# Tuning an antibody Fv against a PIN domain nuclease

The target was the PIN domain nuclease of a Longimicrobium toxin-antitoxin system: MNRVLLDTHTFLWLTLEDGRLSSAARAMIDAEDTRALVSIVSLWEIGIKSGIGKLDLPDDFDSFVAAELRKRAIAILDLELAHVYRVHALPLHHRDPFDRMLVAQSLAEGIPVVGRDRELDAYGVDRRW

The starting binder was an antibody Fv: VH: EVQLQESGAELMKPGASVKISCKATGYGSLLISFEWIKQRPGHSLEWIGEIDVFYDEAYYNEKVKGKVTFTADASSNTAYMQLSSLTSEDSAVYYCARHFRGRIYWGQGTTLTVSS VL: DIELTQSPATLSVTPGDSVSLSCRASQSIGKDLHWYQQKSHESPRLLIKYASELVSGIPSRFSGSGSGTDFTLSINSVETEDFGVYFCQQIEELPYTFGGGTKLDIK

Binder residues carry the prefix HC (heavy chain) or LC (light chain), and unprefixed residues belong to the target. Numbering runs sequentially along each chain rather than following an antibody scheme. Every structure and effect on binding here was a computational prediction, not a measurement.

The site spanned helices and loops. The heavy chain met hydrophobic residues such as Leu12, Leu16, Ile46 and Leu55, near the acidic Glu45, Asp96 and Asp99. The light chain lay along Gly19 to Arg26, and both chains reached Arg20 and Arg116. Each variant was compared with the baseline, meaning the best design up to that point.

## 1. HC Ser33 to Trp and HC Glu50 to Arg

HC Ser33, in CDR-H1, hydrogen-bonded to the target's Arg20. HC Glu50, in CDR-H2, formed salt bridges with Arg20 and Arg116.

Together, the swaps rendered the binder far less sticky in the prediction, and both were dropped. Neither new residue could be placed reliably. A bulky ring may have crowded Arg20, and a positive charge may have repelled both arginines, but the two effects could not be separated.

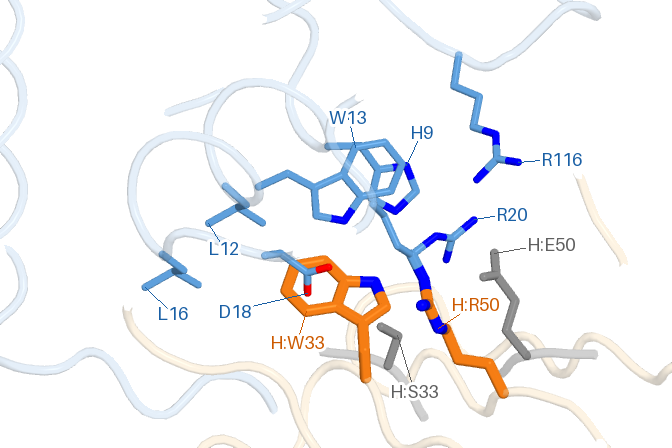
HC Ser33 to Trp and HC Glu50 to Arg near the target's Arg20 and Arg116, with old side chains gray, new ones orange and target residues blue. Here and below, any dashes link polar atoms that lie close in one sampled model; the discussion ignores those that don't recur across predictions.

## 2. HC Leu30 to Gly

This CDR-H1 leucine rested against the target's Asp56.

The computed call was that binding stayed about flat, so leucine remained. The glycine made a backbone-to-backbone hydrogen bond with Asp56, and neighboring HC Ser29 picked up Leu57 and Pro58, while HC Arg101 lost its backbone bond to Leu16. The gains and losses may have canceled out.

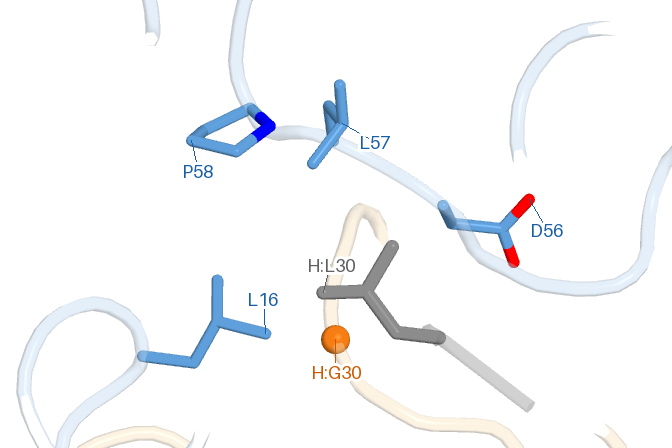
HC Leu30 to Gly, with the target's Asp56, Leu57 and Pro58.

## 3. HC Ile32 to Lys and HC Tyr55 to Lys

HC Ile32, in CDR-H1, packed against Leu16 and Leu55. HC Tyr55, in CDR-H2, leaned on His9 and hydrogen-bonded to its backbone.

Predicted affinity rose, and this variant became the baseline. HC Lys32 formed a salt bridge with Asp56, bonded to the Gly53 backbone and lay against Lys54. HC Lys55 stayed on His9 and bridged to Glu45, Asp96 and Asp99, despite the like charge of Lys49 nearby. HC Leu31 also gained contact with Trp13 and Leu55. Matching positive charges to acidic surface plausibly helped, though neither swap could be credited alone.

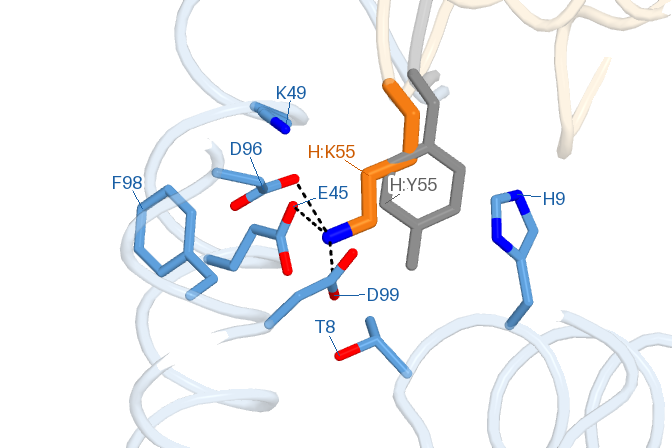
HC Tyr55 to Lys, with the target's His9, Glu45, Lys49, Asp96 and Asp99.

## 4. HC Glu57 to Lys

This CDR-H2 glutamate sat close to Asp96 and Asp99, which shared its negative charge.

Binding probably improved, according to the prediction, and the swap joined the baseline. The lysine formed salt bridges with a different acidic pair, Asp117 and Glu119. Reversing the charge likely paid twice, by removing a repulsion and adding an attraction.

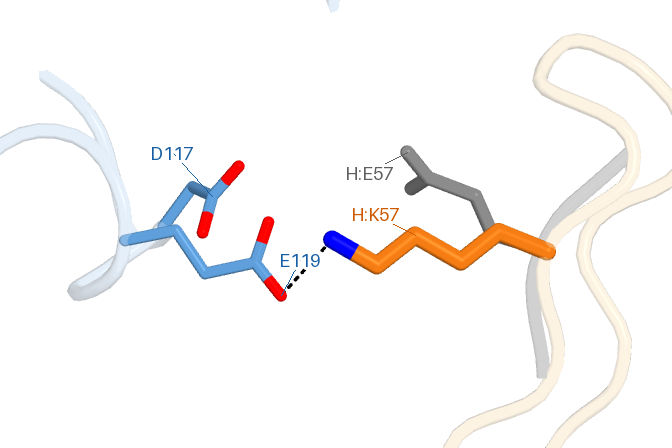
HC Glu57 to Lys, with the target's Asp117 and Glu119.

## 5. LC Glu92 to Leu

In CDR-L3, LC Glu92 only grazed the target's Trp129.

Leucine made the modelled binder stickier and was carried forward. The residue's backbone now hydrogen-bonded to Trp129. Any amino acid has that backbone carbonyl, so the contact did not explain why leucine in particular helped. It may have shifted the loop or simply removed an unhelpful charge.

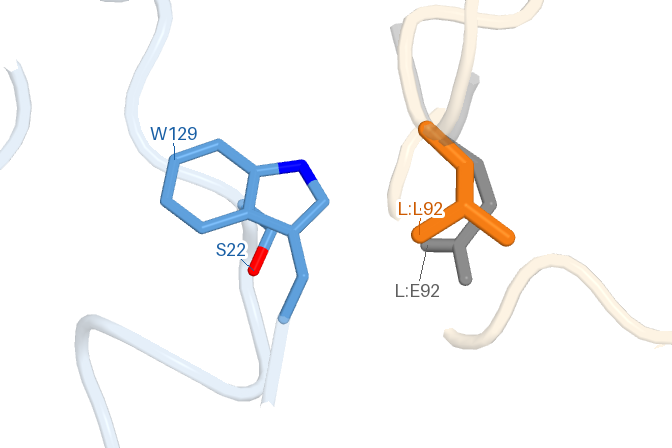
LC Glu92 to Leu, with the target's Ser22 and Trp129.

## 6. HC Phe54 to Lys

This CDR-H2 ring nestled among Thr8, Leu12, Glu45, Ile46, Lys49 and Leu55, and its backbone hydrogen-bonded to Lys49.

The call was that predicted binding went sharply down, so phenylalanine stayed. Lysine kept the backbone bond, touched Leu12 and Lys49, and bonded to His9, but it lost the rest of the pocket. HC Leu31 also came away from Trp13 and Leu55. A thin, charged side chain was probably a poor filler for a largely hydrophobic hollow, even with Glu45 close by.

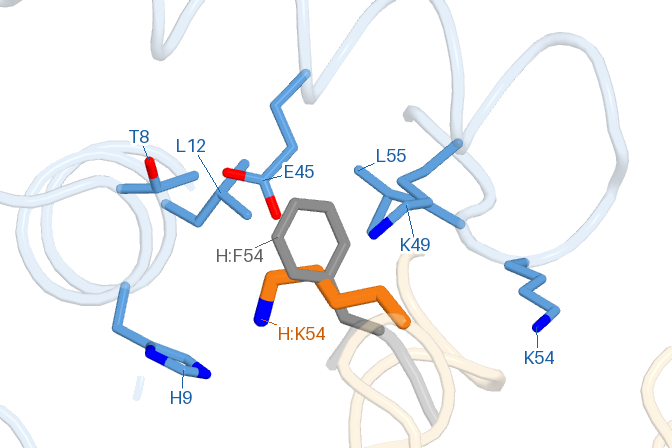
HC Phe54 to Lys, with the target's Thr8, His9, Leu12, Glu45, Lys49 and Leu55.

## 7. HC Ser29 to Tyr

HC Ser29, in CDR-H1, made only glancing contact with Asp56.

Computed affinity stayed roughly level, and the swap was not kept. Tyrosine spread across Asp56, Leu57 and Pro58. That extra contact may have been too peripheral to matter.

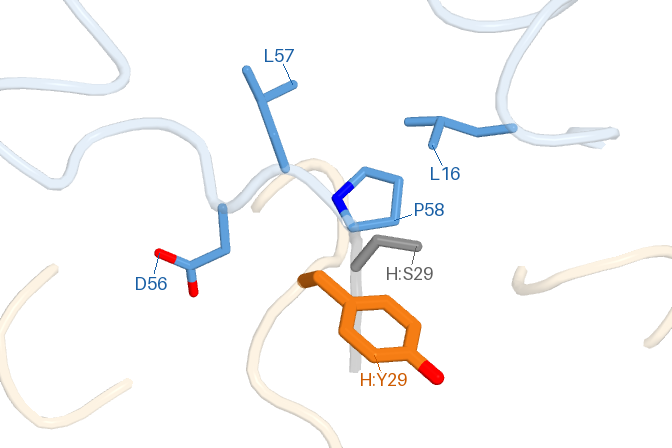
HC Ser29 to Tyr, with the target's Asp56, Leu57 and Pro58.

## 8. HC Leu30 to Ile

In the current baseline, HC Leu30 held Asp56 through a backbone-to-backbone hydrogen bond.

Binding was expected to persist essentially unchanged, so leucine stayed. Isoleucine made the same bond. Together with the earlier glycine variant, this suggested that the side chain mattered little here.

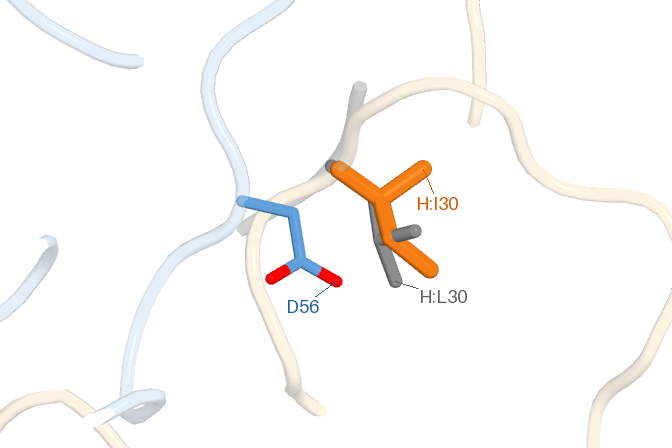
HC Leu30 to Ile, with the target's Asp56.

## 9. LC Tyr96 to Asp

This CDR-L3 tyrosine hydrogen-bonded to Arg116.

The swap left the binder no more or less sticky in the prediction and was set aside. Aspartate found no lasting contact with the target, perhaps being too short to reach the arginine. The tyrosine's bond appeared dispensable, possibly because HC Glu50 also engaged Arg116.

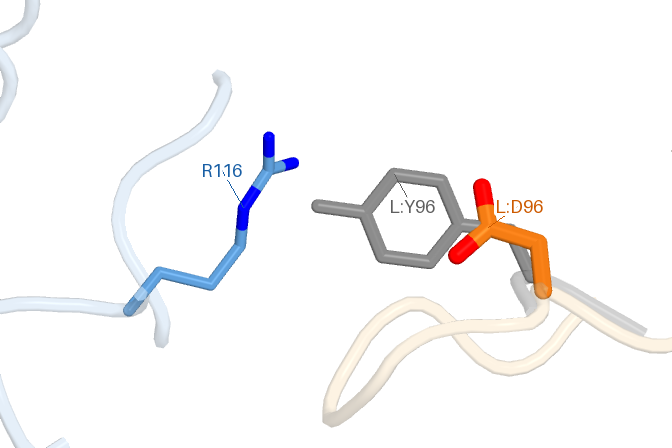
LC Tyr96 to Asp, with the target's Arg116.

## 10. HC Ser29 to Gly

The baseline still had serine here, just brushing Asp56.

The computed call on binding was flat, and serine remained. Glycine brushed Asp56 as well. With both larger and smaller residues tolerated, this position seemed to contribute little.

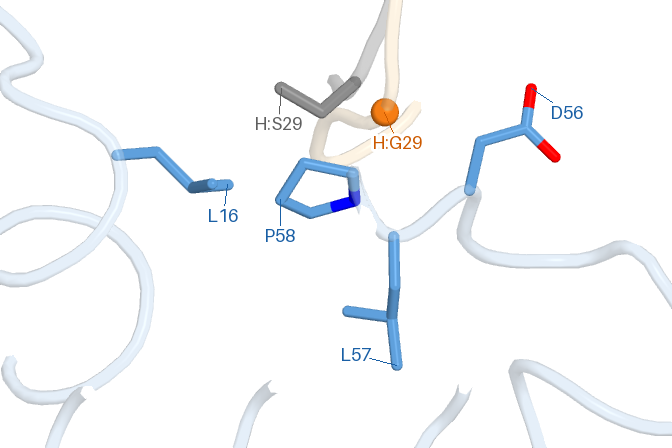
HC Ser29 to Gly, with the target's Asp56, Leu57 and Pro58.

## 11. LC Asp32 to Pro

LC Asp32, in CDR-L1, sat against Ser22 and Ser23 and hydrogen-bonded to both the backbone and side chain of Ser23.

Predicted affinity fell, and the variant was dropped. Proline scarcely reached Ser23, and LC Tyr50 lost its packing against Leu21 and Arg26. Proline's ring cannot replace a carboxylate's hydrogen bonds, and its rigidity may have disturbed the surrounding fit.

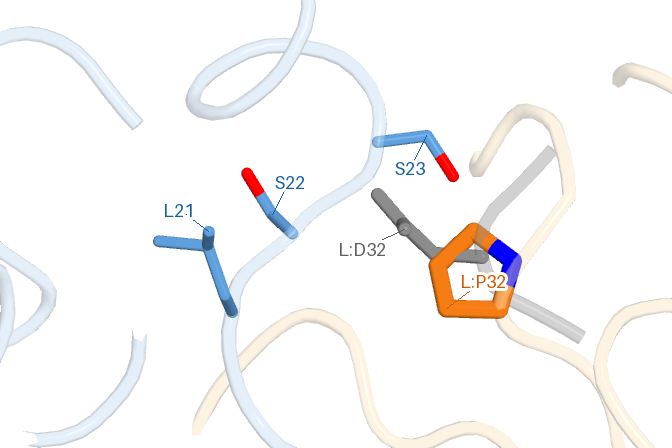
LC Asp32 to Pro, with the target's Leu21, Ser22 and Ser23.

## 12. HC Leu31 to Val

This CDR-H1 leucine packed against Trp13 and Leu55.

Modelled binding probably remained much the same, so leucine was retained. Valine kept Trp13 and traded Leu55 for Leu12. Either aliphatic side chain seemed able to cover this hydrophobic patch.

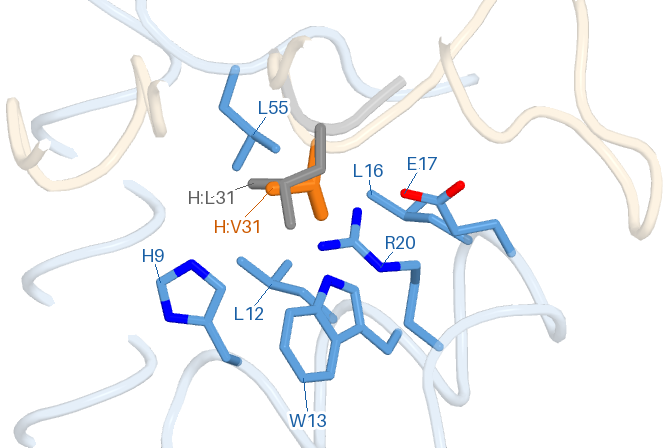
HC Leu31 to Val, with the target's Leu12, Trp13 and Leu55.

## 13. HC Tyr59 to Trp

HC Tyr59, in CDR-H2, lay at the very limit of contact with Arg116.

Tryptophan left the binder's predicted stickiness about where it was and was not adopted. The larger ring only skimmed His9 and Arg116, presumably adding too little buried surface to count.

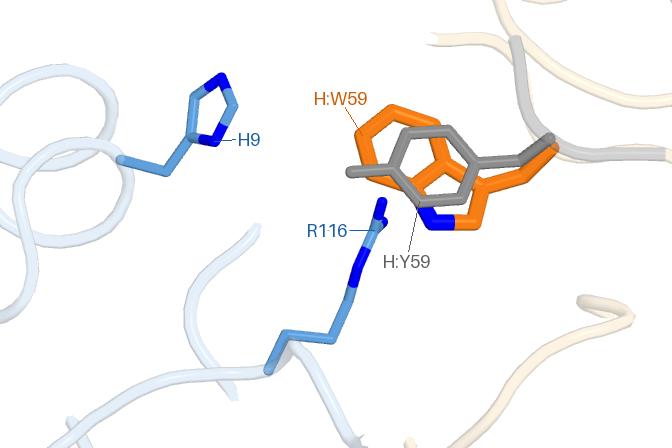
HC Tyr59 to Trp, with the target's His9 and Arg116.

## 14. HC Lys32 to Tyr

HC Lys32 formed a salt bridge with Asp56, bonded to the Gly53 backbone and lay against Lys54.

Predicted binding came out flat, so lysine stayed. Tyrosine instead packed against Trp13, Leu16 and Leu55 and hydrogen-bonded to Asp18. Meanwhile, HC Leu30 lost its bond to Asp56 and HC Leu31 lost Trp13. The position apparently supported two comparable arrangements, so its salt bridge was not essential.

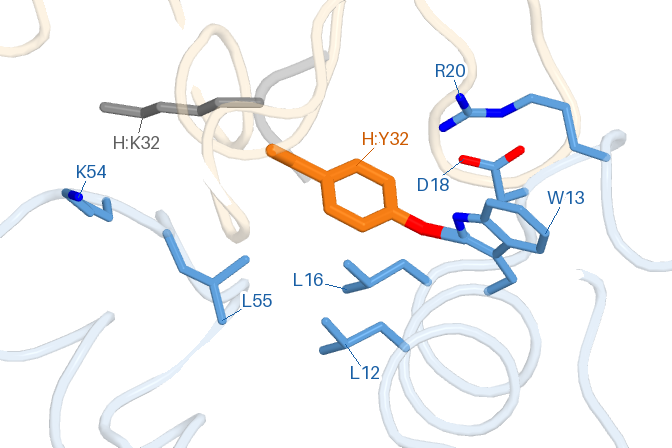
HC Lys32 to Tyr, with the target's Trp13, Leu16, Asp18 and Leu55.

## The best design

The best design carried HC Ile32 to Lys, HC Tyr55 to Lys, HC Glu57 to Lys and LC Glu92 to Leu. It was predicted to bind far better than the start, with a confidently modelled interface.

Its sequence was: VH: EVQLQESGAELMKPGASVKISCKATGYGSLLKSFEWIKQRPGHSLEWIGEIDVFKDKAYYNEKVKGKVTFTADASSNTAYMQLSSLTSEDSAVYYCARHFRGRIYWGQGTTLTVSS VL: DIELTQSPATLSVTPGDSVSLSCRASQSIGKDLHWYQQKSHESPRLLIKYASELVSGIPSRFSGSGSGTDFTLSINSVETEDFGVYFCQQILELPYTFGGGTKLDIK

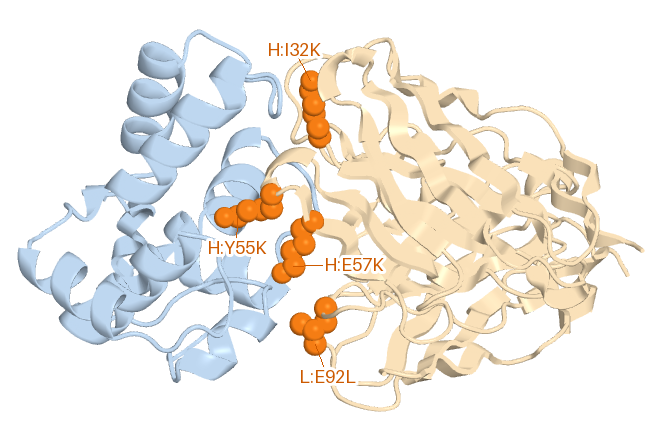
The whole final complex, with the target pale blue, the binder pale orange and side chains that differ from the start as orange spheres.

## What this target wants

The predictions favored a hydrophobic anchor with matched charges around it. HC Phe54 filled the pocket by Leu12, Ile46 and Leu55, while leucine or valine at HC position 31 covered Trp13. Lysine suited HC position 57, facing Asp117 and Glu119. Lysine at HC position 55 complemented Glu45, Asp96 and Asp99, though it was only tested as part of a pair. HC position 32 accepted lysine or tyrosine.

On the light chain, the predictions favored the hydrogen-bonding LC Asp32 against Ser23, and leucine over glutamate at LC position 92. The small HC Ser33 and acidic HC Glu50 looked worth preserving as a pair for Arg20 and Arg116.

The changes to avoid, by these predictions, were lysine in the phenylalanine pocket, proline at LC position 32, and combined bulk and positive charge beside the target's arginines. The swaps tried at HC positions 29, 30 and 59 and LC position 96 made little computed difference.